# Designing a minibinder against a Deinococcus leucine rich repeat variant

The target is a leucine rich repeat variant protein from Deinococcus, possibly just one domain of it. The site considered here lies in the C-terminal half of the sequence and is built almost entirely from helices.

Target sequence: MAGETELVPHAGVLNARTPAADLADLARHPDPGVRAQVARHPNTPAAVLGALTADFPQEVLANPALPLLRLADPHLLRGWPDAAFHALLRRPDVPVWVRTHLIRHARPELLIPLAQHPCLQEPEVLILARHAAWLVRARIAARPVLPPDLLAALAADPDYGVRLAVASRPSLPAGVAAVLRQDTSRFVRQVAEQAHPARH

Starting minibinder, 73 residues: MISKEDAEYILALLILYAENGSFSELDDESPVYKLAKEIFSDEDIEEIKEASKKDADEAIELIQKKYNEAMKK

Predicted starting complex, target first:
């Protein structure tokens, strides 16, 4: 208890007047309490916030300068490392402006966890369901709730990995299940027959 | 016996199950468990299930590690 907390609660010098250069140096401080204070500080440079987001996503999102930084630079997030976005995607809420950035610019490795994320809204689901990367579409196909027209379209996806994800669902409309039991892939047929057997 | 392409599709499905917490619920009657056996031994699958009970990210990392080992031959 004593010592650790007392050694670092302010880093001794963090206040509203702390210069940006000092904050950039303190962002690499060995004490995570100091780095968290930097993540919250209104003078912390935008690039430094991006680097800190991997470990301190809540503090960065709560940073009072962030709304102005976003307004001043529409491409703010392009400089942020993948680790920052993985940390943001582990949160139960991911802000719309982050999701919009990811949908427009991210590679499939980041879109896969976004596609499964519970905060995603139907328009975003529809966009990702048409993504060129089949893994992104397969993640959409595994969502607990999908519009019926989208589910039917994913059951007819050109990549059978997507159709596998549809076949693996706990329940399917009878028409979709019937189509998948006749799928060209033996693996899709196997899953569909076992999970959704034909009646009588 | 399974092609690399088929193994990649199966891997993607297994990762989906690990991500949503469903992997730990698989048993040897599950269609997805049977697909997992195209790549993994029963011992590997049970190890992944144990990891999945505690931490989805750990289970995903373990799946990828064991997949790479299995496909390396």
């Amino acid at each position: 208890m004593a010592g650790e907390t007392e050694l670092v609660p302010h880093a001794g010098v963090l206040n509203a007047r702390t210069p940006a250069a000092d904050l950039a140096d303190l962002a690499r401080h060995p004490d995570p309490g100091v780095r968290a204070q930097v993540a919250r500080h209104p003078n912390t440079p935008a690039a430094v916030l991006g680097a800190l987001t991997a470990d301190f996503p809540q503090e960065v999102l709560a940073n009072p300068a962030l709304p102005l930084l976003r307004l001043a630079d529409p491409h703010l997030l392009r400089g942020w490392p993948d680790a920052a976005f993985h940390a943001l995607l582990r949160r139960p809420d991911v802000p719309v402006w982050v999701r919009t950035h990811l949908i427009r610019h991210a590679r499939p490795e980041l879109l896969i966890p976004l596609a499964q994320h519970p905060c995603l809204q139907e328009p975003e689901v529809l966009i990702l369901a048409r993504h060129a990367a089949w893994l992104v579409r397969a993640r959409i196909a595994a969502r607990p709730v999908l519009p019926p027209d989208l589910l039917a379209a994913l059951a007819a996806d050109p990549d059978y990995g997507v159709r596998l994800a549809v076949a693996s669902r706990p329940s399917l409309p009878a028409g979709v299940a019937a189509v998948l039991r006749q799928d060209t892939s033996r693996f899709v047929r196997q899953v569909a027959e076992q999970a959704h057997p034909a009646r009588h | 016996m399974i092609s690399k392409e088929d193994a990649e599709y199966i891997l993607a499905l297994l990762i989906l199950y690990a991500e949503n917490g469903s992997f730990s619920e698989l048993d040897d009657e599950s269609p997805v468990y049977k697909l997992a056996k195209e790549i993994f031994s029963d011992e590997d699958i049970e190890e992944i299930k144990e990891a999945s009970k505690k931490d989805a990210d750990e289970a995903i990392e373990l799946i990828q590690k064991k997949y790479n080992e299995a496909m390396k031959k």

Each trial makes a substitution in the parent, meaning the best design so far, and is judged against it. The structures and binding outcomes are all predictions, with no experimental measurements behind them.

## 1. Glu38→Lys

Glu38 sits in the binder's second helix, and its contacts are unknown because the starting design cannot be placed reliably on the target. Glu38→Lys on the binder sends predicted binding down relative to the parent. The variant's placement is also uncertain, so contacts cannot explain the result. The starting design stays.

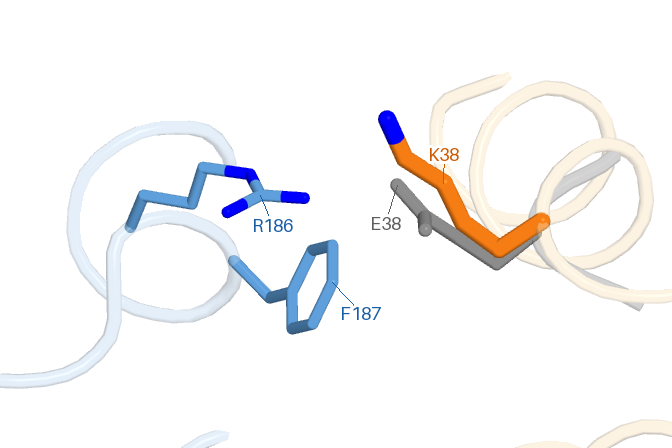
Glu38→Lys near target Arg186 and Phe187, with the old binder laid onto the new pose, the old side chain gray, the new one orange and target residues blue. Only one of the repeated predictions is pictured each time, with dashes for its possible hydrogen bonds; a bond that most other predictions lack is treated as absent in the text.

## 2. Tyr9→Lys

Tyr9, in the binder's first helix, likewise has no assignable partners. With Tyr9→Lys in place, predicted binding is far stronger than for the parent.

The complex now has a defined arrangement, in which Lys9 lies against target Trp134, Tyr160 and Gly161 and forms a salt bridge with Asp159. Lysine plausibly fits because its methylene chain can rest on aromatic rings while its charged tip reaches the carboxylate. This variant becomes the parent.

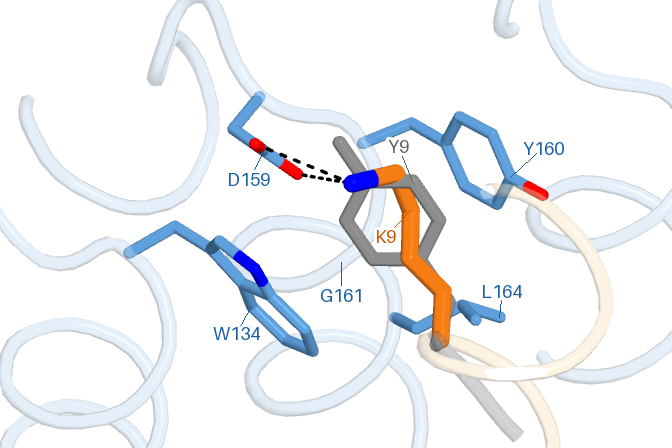
Tyr9→Lys with target Trp134, Asp159, Tyr160, Gly161 and Leu164.

## 3. Leu16→Ile

Leu16, further along the binder's first helix, contacts target Ala142. In the modelled complex, the Leu16→Ile variant binds more favorably than the parent.

Ile16 reaches target Arg139 as well as Ala142, and binder Tyr17 gains a hydrogen bond to the backbone of target Ser168. Moving the branch point closer to the backbone may let this stretch of helix seat better. Ile16 is carried forward.

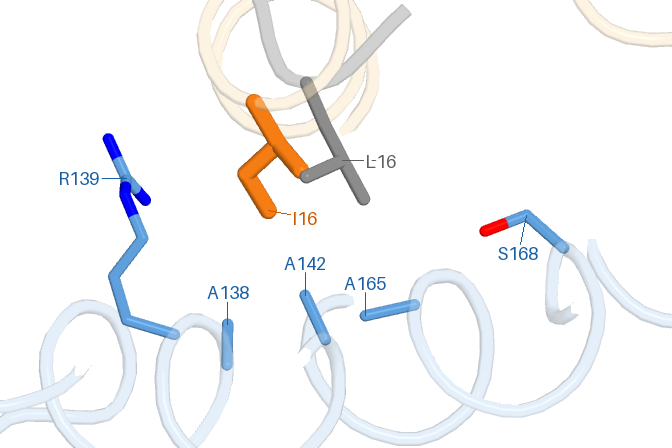
Leu16→Ile with target Ala138, Arg139, Ala142, Ala165 and Ser168.

## 4. Tyr17→Glu

Binder Tyr17 rests against target Ser168 and hydrogen bonds to its backbone. The Tyr17→Glu complex is predicted to be about as tight as the parent's.

Glu17 makes no lasting target contact, while binder Pro31 picks up target Ala195. Either the tyrosine's interactions are worth little or the new contact offsets their loss. The parent keeps Tyr17.

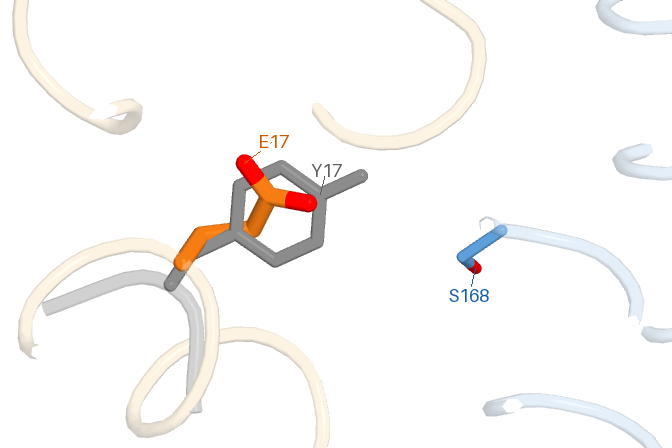
Tyr17→Glu beside target Ser168.

## 5. Glu38→Ala

In the current parent, Glu38 forms a salt bridge with target Arg186 and leans on Phe187. Glu38→Ala on the binder lowers predicted binding.

Ala38 holds neither partner. A methyl group has no charge and little reach, so the loss probably reflects the missing ion pair, the missing packing or both. Glu38 stays.

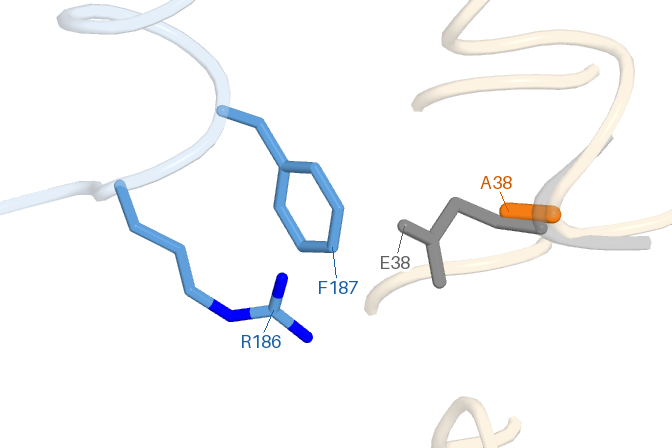
Glu38→Ala with target Arg186 and Phe187.

## 6. Glu8→Thr

Glu8, in the binder's first helix, only grazes target Trp134. With Glu8→Thr in place, computed binding is stronger than for the parent.

Thr8 is just as peripheral, and the changes appear elsewhere. Binder Leu13 gains target Ala165, binder Glu19 hydrogen bonds to target Gln116, and binder Pro31 meets target Ala195, although binder Ile16 loses target Ala142. This suggests a small resettling of the interface, but the local contact doesn't explain why threonine would cause it. The new parent carries Glu8→Thr + Tyr9→Lys + Leu16→Ile.

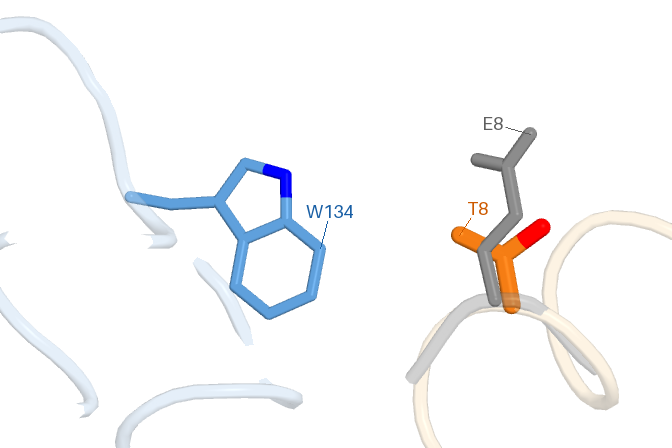
Glu8→Thr beside target Trp134.

## 7. Glu19→Trp

Glu19, late in the binder's first helix, touches and hydrogen bonds to target Gln116 and forms a salt bridge with Arg139. In the modelled complex, the Glu19→Trp variant binds less favorably than the parent.

Trp19 lies against target Pro113 and Gln116 without either polar interaction, and binder Ile16 shifts from target Ala138 to Ala142. The extra bulk apparently cannot replace what the carboxylate supplies, and the substitution is dropped.

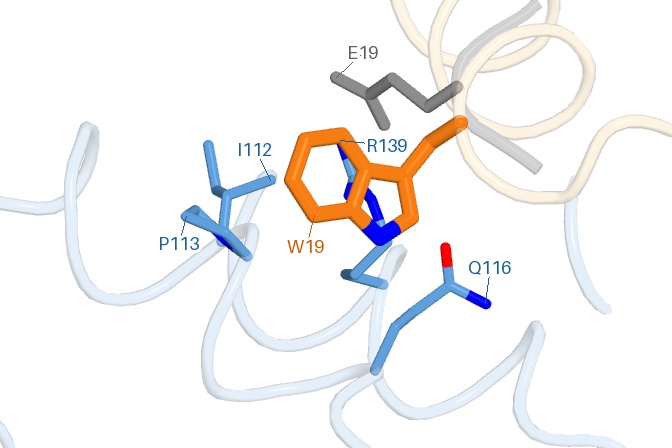
Glu19→Trp with target Ile112, Pro113, Gln116 and Arg139.

## 8. Leu35→Gly

Leu35, in the binder's second helix, nestles against target Leu164, Phe187 and Val191. The Leu35→Gly complex is predicted to be far less tight than the parent's.

The binder can no longer be positioned with confidence. Glycine removes the side chain that covers this hydrophobic patch and also tends to destabilize helices, and either effect could contribute. Leu35 is retained.

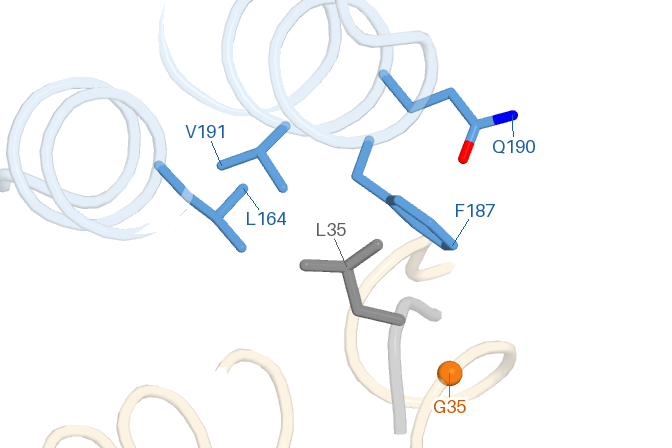
Leu35→Gly with target Leu164, Phe187, Gln190 and Val191.

## 9. Lys34→Asp

The neighboring binder residue, Lys34, just brushes target Gln190 and Gln194. Lys34→Asp on the binder brings predicted binding down from the parent's level.

Asp34 has the same marginal contacts. Across the interface, binder Leu13 loses target Ala165, binder Tyr17 loses its hydrogen bond to target Ser168, and binder Ile16 trades target Ala138 for Ala142. The cause looks indirect, perhaps the charge reversal or aspartate's low helix propensity. The parent is unchanged.

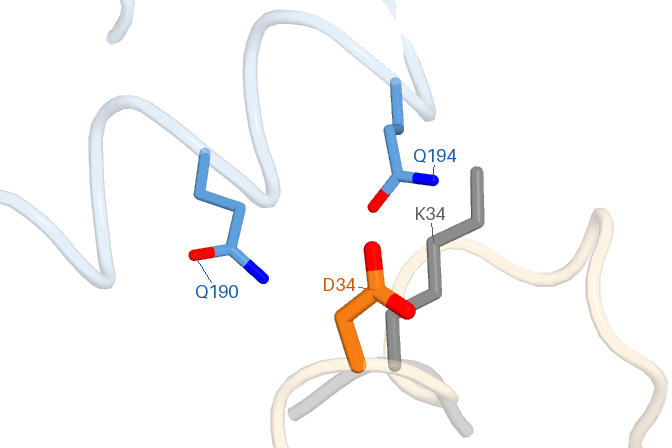
Lys34→Asp with target Gln190 and Gln194.

## 10. Glu19→Asp

Binder Glu19 engages target Gln116 and Arg139 through its carboxylate. With Glu19→Asp in place, predicted binding is about the same as for the parent.

Asp19 keeps the hydrogen bond and salt bridge but gives up the packing against Gln116, while binder Ile16 adds target Ala142. Taken with the tryptophan result, this suggests that the acidic group matters more than the exact chain length. Glu19 remains.

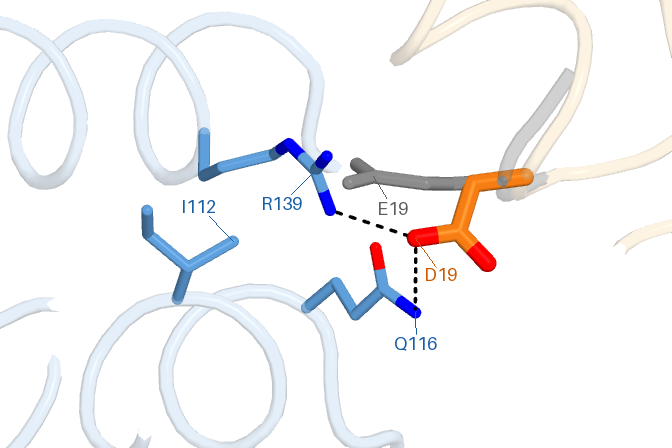
Glu19→Asp with target Ile112, Gln116 and Arg139.

## 11. Ile2→Thr

Ile2, in the binder's N-terminal loop, sits against target Phe187. In the computed complex, the Ile2→Thr variant binds less favorably than the parent.

Thr2 has no persistent partner. Binder Glu19 also loses its packing against target Gln116, while binder Ile16 gains target Ala142. Threonine is branched like isoleucine but is probably too small and polar to cover the phenyl ring. Ile2 stays.

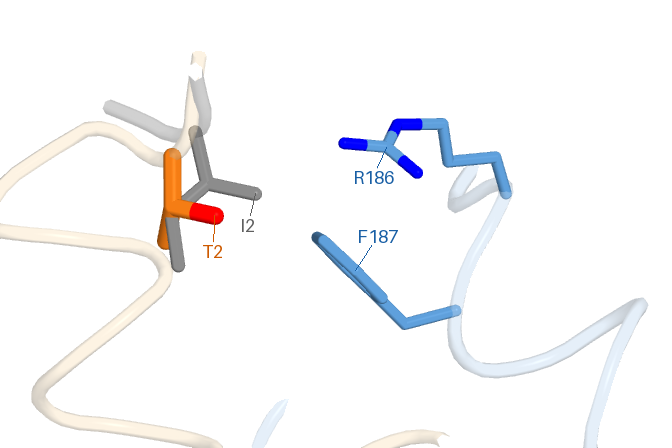
Ile2→Thr with target Arg186 and Phe187.

## 12. Leu35→Arg

Binder Leu35 covers the target patch formed by Leu164, Phe187 and Val191. The Leu35→Arg complex is expected to be less tight than the parent's.

Arg35 retains only Phe187. Binder Leu13 loses target Ala165 and Ser168, though binder Ile16 and Pro31 gain target Ala142 and Gln190, respectively. Arginine's aliphatic stem may offer some packing, but its charged head is likely a poor match for a nonpolar surface. The variant is set aside.

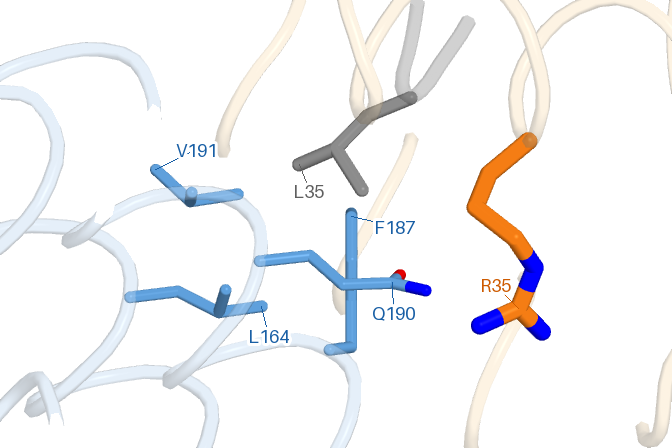
Leu35→Arg with target Leu164, Phe187, Gln190 and Val191.

## 13. Ala12→Val

Ala12, in the binder's first helix, touches target Trp134. In the modelled complex, the Ala12→Val variant binds about as favorably as the parent.

Val12 keeps Trp134 and also reaches target Leu135. There seems to be room for a slightly larger residue, though valine's weaker helix preference may cancel the added packing. The parent keeps Ala12.

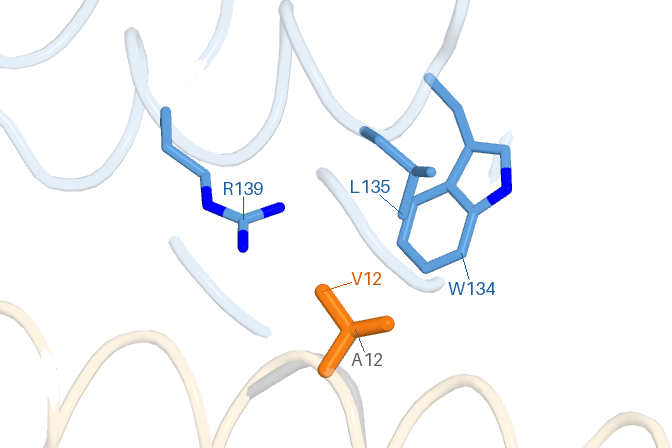
Ala12→Val with target Trp134, Leu135 and Arg139.

## 14. Glu38→Arg

Binder Glu38 pairs with target Arg186 and contacts Phe187. Glu38→Arg on the binder sends predicted binding sharply down.

Arg38 still touches Phe187 but puts a positive charge close to Arg186. Binder Leu13 also loses target Ala165 and Ser168, and binder Ile16 moves from target Ala138 to Ala142. Turning attraction into repulsion would explain why this costs more than alanine, and it agrees in direction with the earlier lysine result. Glu38 is kept.

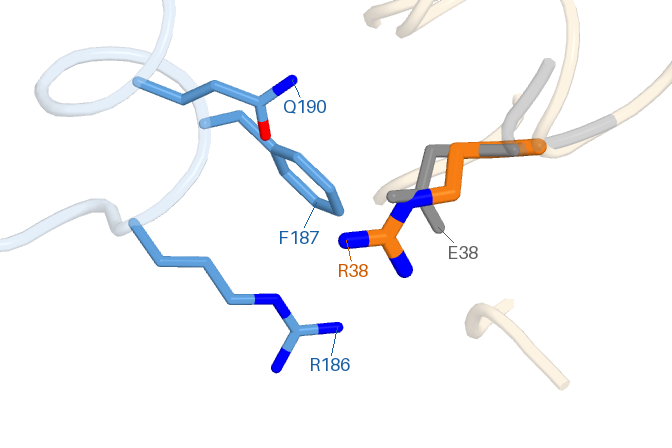
Glu38→Arg with target Arg186, Phe187 and Gln190.

## 15. Leu35→Ile

Here binder Leu35, which contacts target Leu164, Phe187 and Val191, is exchanged for its isomer. The Leu35→Ile complex is predicted to be less tight than the parent's.

Ile35 touches target Phe187 and Gln190 but misses Leu164 and Val191. Binder Leu13 and Ile16 change contacts as in the previous trial, and binder Thr8 settles onto target Trp134. Since the isomers are similarly hydrophobic, shape is the likely difference, with leucine's more distant fork reaching further across the patch. Leu35 stays.

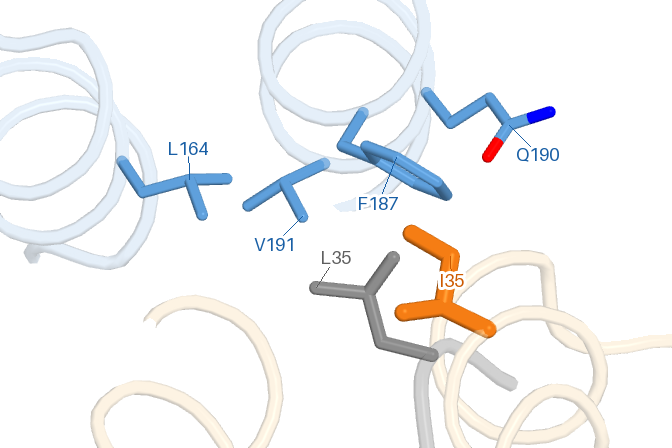
Leu35→Ile with target Leu164, Phe187, Gln190 and Val191.

## 16. Lys9→Tyr

Binder Lys9 lies along target Trp134, Tyr160 and Gly161 and pairs with Asp159. With Lys9→Tyr restoring the original residue, predicted binding is about the same as for the parent.

Tyr9 covers the same residues, touches Asp159 and replaces the salt bridge with a hydrogen bond. The large gain in trial 2 therefore does not mean that this position requires a positive charge. Thr8 and Ile16 have arrived since then and may stabilize an arrangement in which either residue works, although their separate roles in this are untested. Lys9 remains.

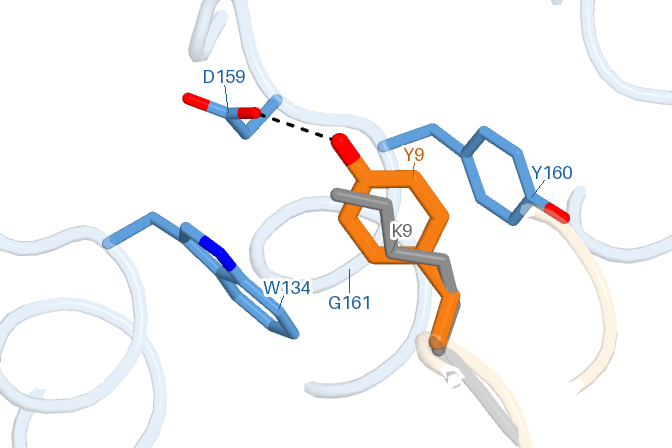
Lys9→Tyr with target Trp134, Asp159, Tyr160 and Gly161.

## The final design and what the target wants

The best design is Glu8→Thr + Tyr9→Lys + Leu16→Ile. It has a confidently modelled interface and is predicted to bind far better than the start.

Final sequence: MISKEDATKILALLIIYAENGSFSELDDESPVYKLAKEIFSDEDIEEIKEASKKDADEAIELIQKKYNEAMKK

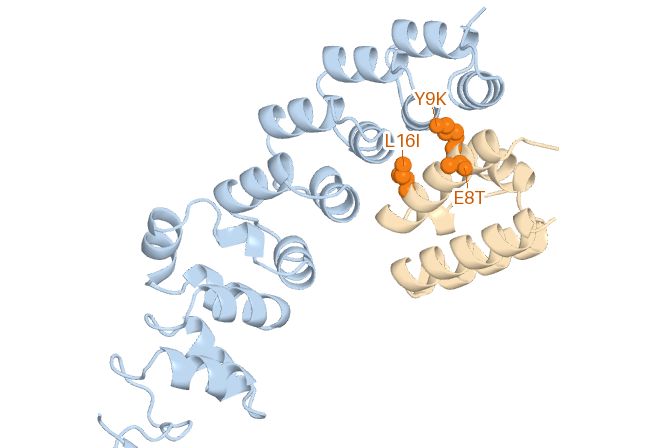
The whole final complex, with the target pale blue, the binder pale orange and the side chains that differ from the start as orange spheres.

The predictions favor hydrophobic cover for target Leu164, Phe187 and Val191. Leucine is the best residue tried at binder position 35, supported by binder Ile2 against Phe187. Binder Asp6, Ile10, Leu13 and Pro31 also line this region, but their contributions are untested.

They also favor acidic residues facing the target's arginines: glutamate at binder position 38 for Arg186, and glutamate or aspartate at 19 for Arg139 and Gln116. Elsewhere on the binder, isoleucine is preferred to leucine at 16, and threonine to glutamate at 8. Position 9 suits a side chain that can lie against the target's aromatic rings and reach Asp159, with lysine working in both backgrounds and tyrosine only in the later one. Valine at 12 and glutamate at 17 are tolerated.

The binder changes that the predictions disfavor most are glycine at 35 and arginine at 38. They also argue against arginine or isoleucine at 35, lysine or alanine at 38, tryptophan at 19, threonine at 2 and aspartate at 34.